Designing a minibinder against TsaE

The binder covers an exposed strand, its flanking loops and a neighboring acidic helical patch on TsaE, a tRNA threonylcarbamoyladenosine biosynthesis protein from an Alphaproteobacteria bacterium. All structures and outcomes here reflect how a prediction model sees the interface, and none comes from an experiment.

Target sequence: MIPAALEQISTNEAETEAFARDFARGGGAADVVCLRGGLGAGKSVFCRALIRCLCGLPDLEVPSPTFTLAQVYEGHPGQRFPIWHFDLYRLTSPEEIYEIGWEEALGQALVLIEWPERLGALLPSRRTDVTLTSVPGQANHRQIRIERHE

Starting binder, 92 residues: MNPDDPSNVPAIPVDEDDEDLSEDVRDVVRQVLAIPPEDYLVAVIIKLNGRYQRGHQFDLKPPSSSSPRRYIIFESDDGRLYLLIDPDEARR

Modelled complex:
Amino acid sequence: MIPAALEQISTNEAETEAFARDFARGGGAADVVCLRGGLGAGKSVFCRALIRCLCGLPDLEVPSPTFTLAQVYEGHPGQRFPIWHFDLYRLTSPEEIYEIGWEEALGQALVLIEWPERLGALLPSRRTDVTLTSVPGQANHRQIRIERHE
Amino acid sequence: MNPDDPSNVPAIPVDEDDEDLSEDVRDVVRQVLAIPPEDYLVAVIIKLNGRYQRGHQFDLKPPSSSSPRRYIIFESDDGRLYLLIDPDEARR
Repeated sequence: MIPAALEQISTNEAETEAFARDFARGGGAADVVCLRGGLGAGKSVFCRALIRCLCGLPDLEVPSPTFTLAQVYEGHPGQRFPIWHFDLYRLTSPEEIYEIGWEEALGQALVLIEWPERLGALLPSRRTDVTLTSVPGQANHRQIRIERHE
Repeated sequence: MNPDDPSNVPAIPVDEDDEDLSEDVRDVVRQVLAIPPEDYLVAVIIKLNGRYQRGHQFDLKPPSSSSPRRYIIFESDDGRLYLLIDPDEARR
């Protein structure tokens, strides 16, 4: 059972990856996961490990969605449900998300969202927030906070 | 040029015999054409010329580069394949 809020410290990328893999085992289809944290806080490390684990492909190239609006992972051996990874930095209005597969993803896929603030009122109330922040004085350490909203 | 506007990114028709394409582009086209569809691991959605396109993303090494670069292949409404080069990668 995962509590409504969970915090722990990761001391390096390998520990962040291990946390992401453990999170993956507790997650499922229809989950909405919002990724929060500053630049360089480890969001890409977390996302890459999570996607690799859920796809069953430990060497999968998982590029950061910088130019693309959505990246979709489905149909891989061992994969139990689709994964939709949205980067909403370039979203021009919240309604644009309907043009890039929002309704197709909701309820059927694990949905990962970077820049969830861009959704405004469309942000699902039922979601999990994963926040990664740097630990002052500890360059490789990250505070990872998981908050579930039901 | 607004690098944050995907509609400004040029799309190149996929034609490995096109003499106007650079050697890097022709080689990348050959690499994509050699990949079986079951190895298309990353599907993407992009916005191009006011339209949303579905395609696939690949990290491939062109002959002139020592490291992989990001490419997107998509089929437009006319049924032709197009190659999209990441705008930041095109400057290198």

Each variant is built on and compared with the template, meaning the best design so far.

The first variant is R54Q/L84F. Binder R54 forms a salt bridge with target E104, and L84 rests against target F67. The pair is predicted to destabilize the complex. No reliable pose emerges, so lost charge pairing and crowding by the new ring are only guesses.

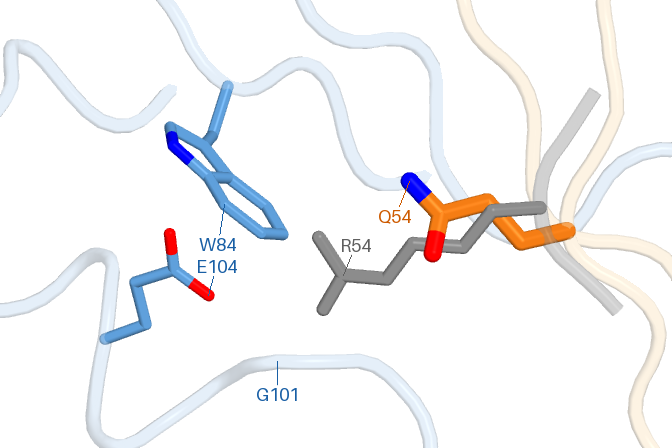
R54Q near target W84, G101 and E104, with the old side chain gray, the new one orange and target residues blue. Here and below, any dashes link polar atoms that lie close in one sampled model; some don't hold up in repeat predictions, and the text doesn't count them.

P68D changes a binder loop residue with no consistent target contact. It is predicted to stabilize the complex and joins the template. The aspartate finds no steady partner either, but the pose shifts: binder P6 and S7 reach target R90, binder D59 moves away from like-charged target E61, and the bridge to target E104 opens. The benefit is presumably indirect.

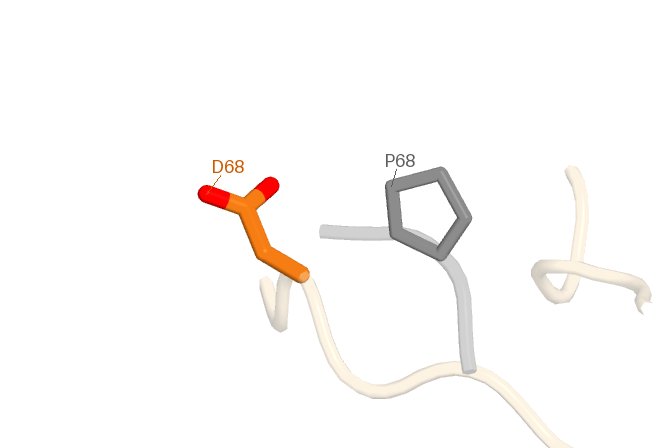
P68D, with the old binder laid onto the new pose and no target residue close enough to draw.

V44Q/I45S alters the binder strand that pairs with the target. V44 touches target P63 and T68, while I45 sits among target A70, W84 and I100. Strong destabilization is predicted. Q44 adds a hydrogen bond to target T68, and S45 keeps the backbone pairing but loses side-chain contact with A70 and W84. Serine may leave that hydrophobic patch underfilled, though either substitution could contribute.

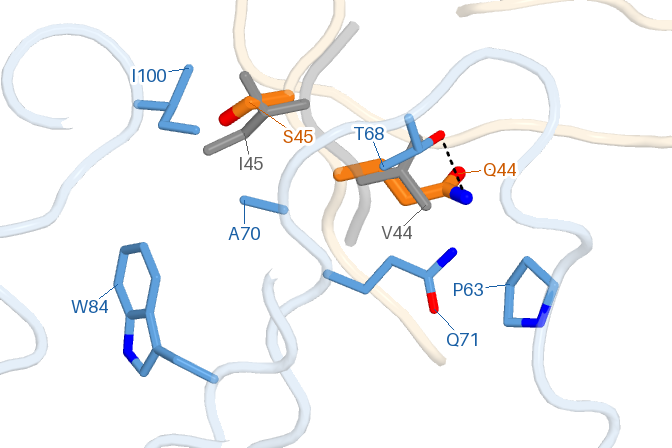
V44Q/I45S with target P63, T68, A70, Q71, W84 and I100.

In Y52W/Q57N, the original tyrosine lies against target L69, E99 and I100 and hydrogen bonds to E96, while binder Q57 only grazes the loop around target T68. This variant is predicted to destabilize the complex greatly. Tryptophan covers the same patch without that hydrogen bond, and N57 stays peripheral. The larger ring may fit poorly, but the contacts hardly explain so large a penalty.

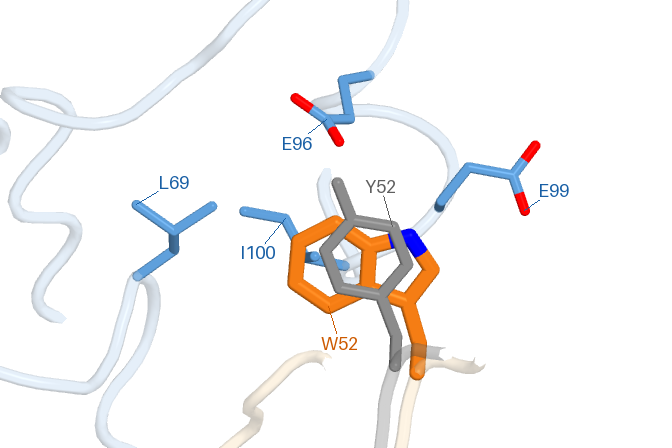
Y52W with target L69, E96, E99 and I100.

Next comes D5Y/A43K. Binder D5 brushes target T92, and A43 pairs through its backbone with target V72. The prediction is a more stable complex, so both substitutions carry forward. Y5 contacts target Y89 and R90, K43 keeps the backbone bond, binder S7 hydrogen bonds to target E96, and binder R54 switches from target E74 back to E104. Added loop contact or positive charge near an acidic surface could be responsible.

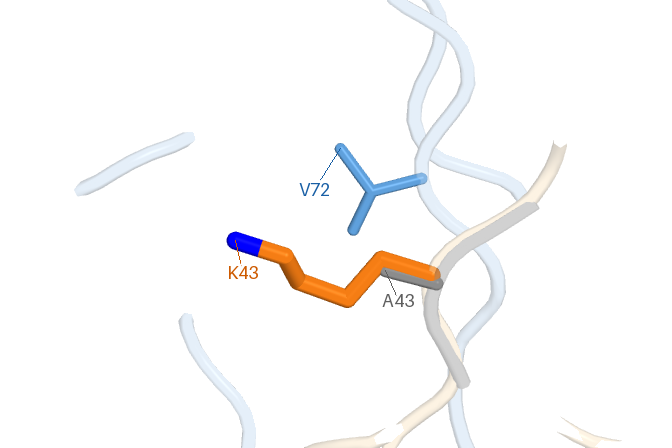
A43K beside target V72.

Y5D/I72V removes that tyrosine from target Y89 and R90 and shortens binder I72, which touches target F67. Together they are predicted to stabilize the complex, giving a new template. D5 again skims target T92, binder P6 regains contact with T92, and the new valine still reaches F67. The tyrosine appears dispensable, but the contacts offer no clear reason for the gain.

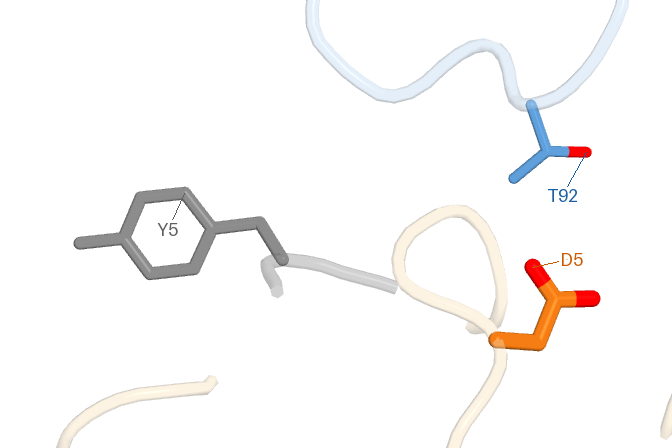
Y5D near target T92, with the old binder laid onto the new pose.

K43S/I45E replaces a lysine that now forms a salt bridge with target E74, along with the isoleucine contacting target A70, W84 and I100. The complex is predicted to be far less stable. S43 loses the bridge, and E45 loses W84 and the backbone bond to target L69. A carboxylate probably suits this greasy patch poorly, especially with acidic residues nearby.

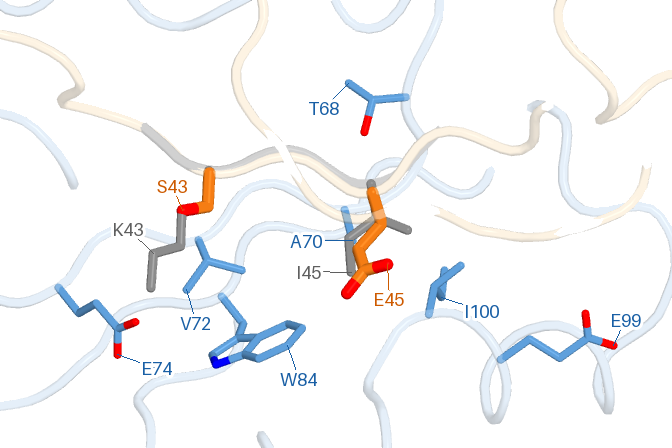
K43S/I45E with target A70, V72, E74, W84 and I100 among the residues drawn.

K43L/R54I exchanges the binder's partners for target E74 and E104 for aliphatic residues. This is predicted to destabilize the complex severely. The pose shifts and neither new residue holds a steady contact, suggesting that the charges help position the binder.

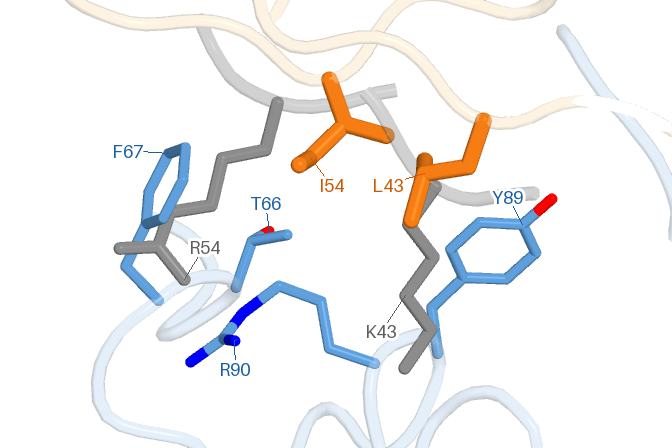
K43L/R54I with target T66, F67, Y89 and R90, the old binder laid onto the new pose.

I45H changes only the residue nestled against target A70, W84 and I100. Predicted stability is essentially unchanged, and the template keeps isoleucine. Histidine preserves those contacts and the backbone pairing. Unlike serine and glutamate, it still reaches W84, so filling this space may matter more than being strictly aliphatic.

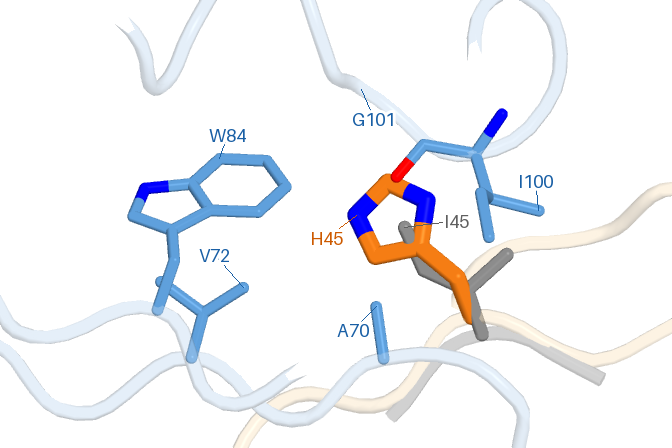
I45H with target A70, V72, W84, I100 and G101.

In K43Y/V44E, the outgoing lysine pairs with target E74 and the valine touches target T68. The model predicts a destabilized complex. Y43 trades the salt bridge for contact with target V72, while E44 hydrogen bonds to target T68 and reaches P63 and Q71. The added contacts may not repay the cost of making the strand more negative and replacing a good strand former.

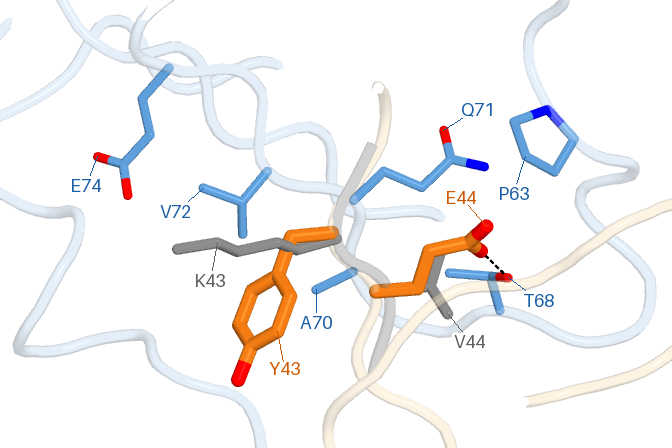
K43Y/V44E with target P63, T68, A70, Q71, V72 and E74.

K43F/R54L puts hydrophobic side chains in place of those bridging to target E74 and E104. A large loss of stability is predicted. The binder cannot be placed with confidence, so there are no contacts to interpret, though the result again suggests that removing both charges is costly.

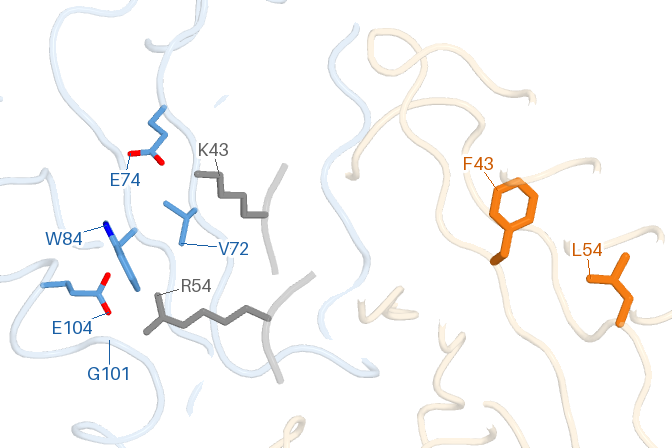
K43F/R54L laid onto the template's pose, with target V72, E74, W84, G101 and E104.

K43L/L84A changes the lysine paired with target E74 and a leucine against target F67. It is predicted to leave stability about the same, and the template stays. L43 leans on target V72, A84 still touches target F67, and binder I46 and P87 also meet that ring. Since leucine is tolerated at 43 here, the earlier K43L/R54I penalty probably involves losing R54.

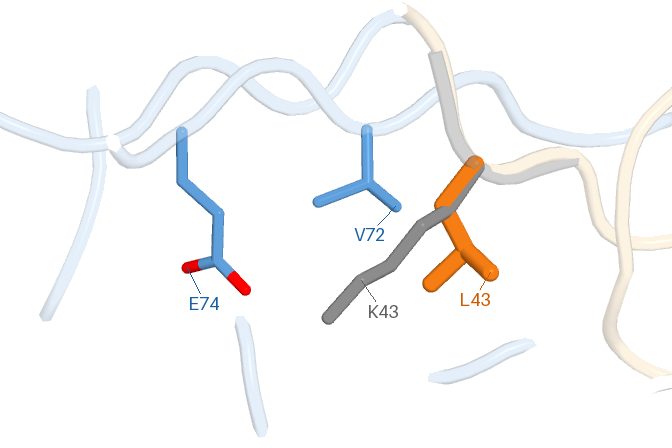
K43L with target V72 and E74.

With V44W/P87M, the original valine contacts target T68, and the proline lies at the fringe of target T66, F67 and R90. These substitutions are predicted to destabilize the complex. W44 spreads across target P63, T68 and Q71, and M87 only grazes target F67. Binder V72 and L84 both lose F67, so extra bulk may be disturbing the neighboring fit.

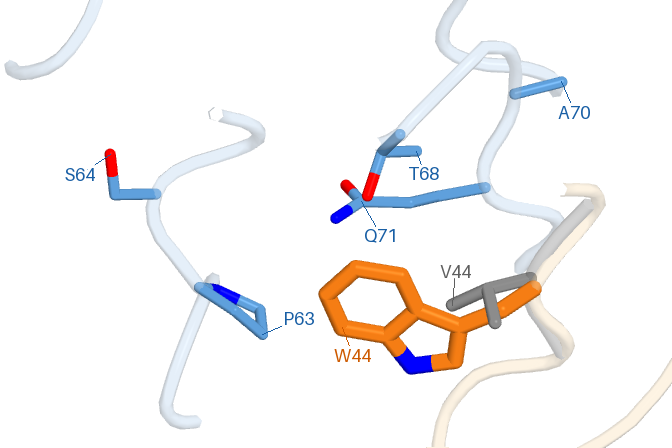
V44W with target P63, S64, T68, A70 and Q71.

Y52L/D86N replaces the tyrosine spanning target L69, E96, E99 and I100, plus an aspartate that just reaches target F67. Predicted stability falls. N86 makes fuller contact with F67, but L52 retains only target E99 and I100. Leucine seems too short to cover the ring's whole footprint.

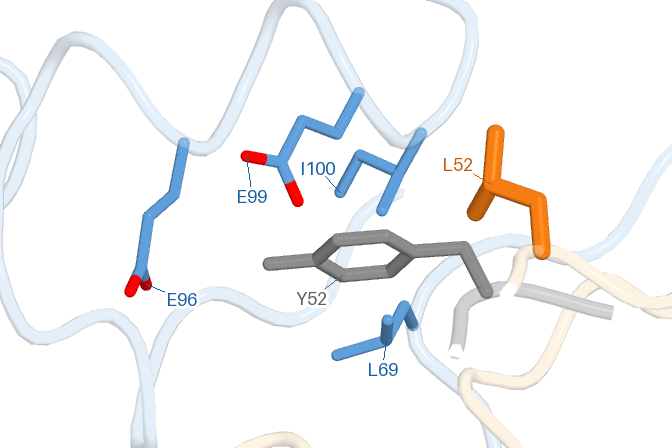
Y52L with target L69, E96, E99 and I100.

I46E puts a charge where the binder strand touches target T68. It is predicted neither to stabilize nor to destabilize the complex appreciably, and is not kept. Glutamate contacts target F67 and T68, perhaps through its methylenes while the carboxylate stays solvated.

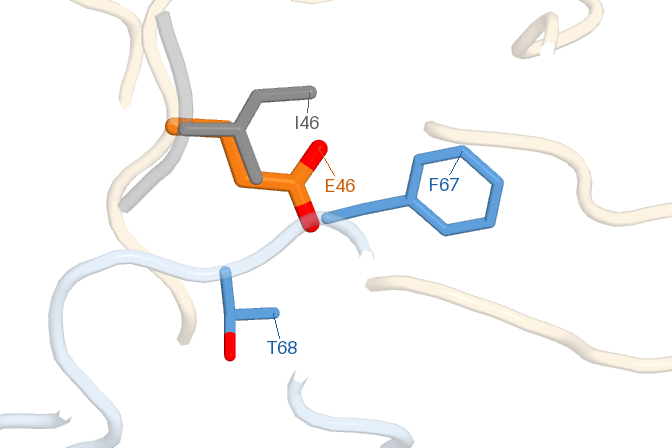
I46E with target F67 and T68.

K43L/Y52F removes the lysine's bridge to target E74 and the tyrosine's hydrogen bond to target E96. The predicted effect is neutral, leaving the template as it is. L43 contacts target V72, and F52 still covers target L69, E96, E99 and I100. The ring's size and shape therefore appear more important than its hydroxyl.

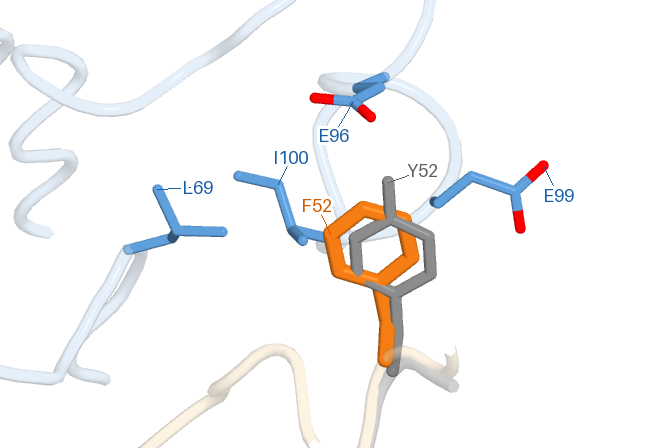
Y52F with target L69, E96, E99 and I100.

The best design overall carries A43K/P68D/I72V, with position 5 back at aspartate. It is predicted to form a much more stable complex than the starting binder, and its interface is modelled with confidence.

Final sequence: MNPDDPSNVPAIPVDEDDEDLSEDVRDVVRQVLAIPPEDYLVKVIIKLNGRYQRGHQFDLKPPSSSSDRRYVIFESDDGRLYLLIDPDEARR

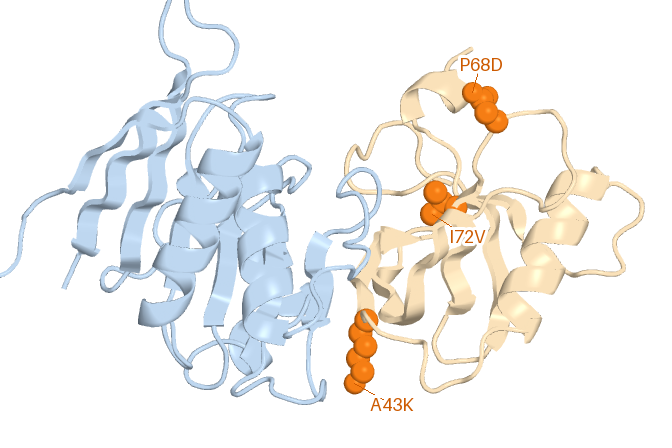
The final complex, with the target pale blue, the binder pale orange and side chains that differ from the start as orange spheres.

Against this target, the predictions favor a binder strand whose backbone at positions 43 and 45 pairs with target V72, L69 and A70. Binder position 45 should reach target W84, as isoleucine and histidine do, and position 52 suits tyrosine or phenylalanine. Arginine at 54, near target E104, is worth keeping, since every variant replacing it fares worse, although each also carries another substitution. Modest aliphatic residues at binder 72 and 84 suit target F67. Position 43 accepts lysine or leucine, 46 tolerates glutamate, and aspartate is favored over proline at 68 despite lacking a steady contact.

The predictions disfavor serine or glutamate at binder 45, tryptophan or leucine at 52, the larger replacements tried for V44, and losing both positive charges at 43 and 54. These warnings all come from paired substitutions, so blame for any single residue remains an inference.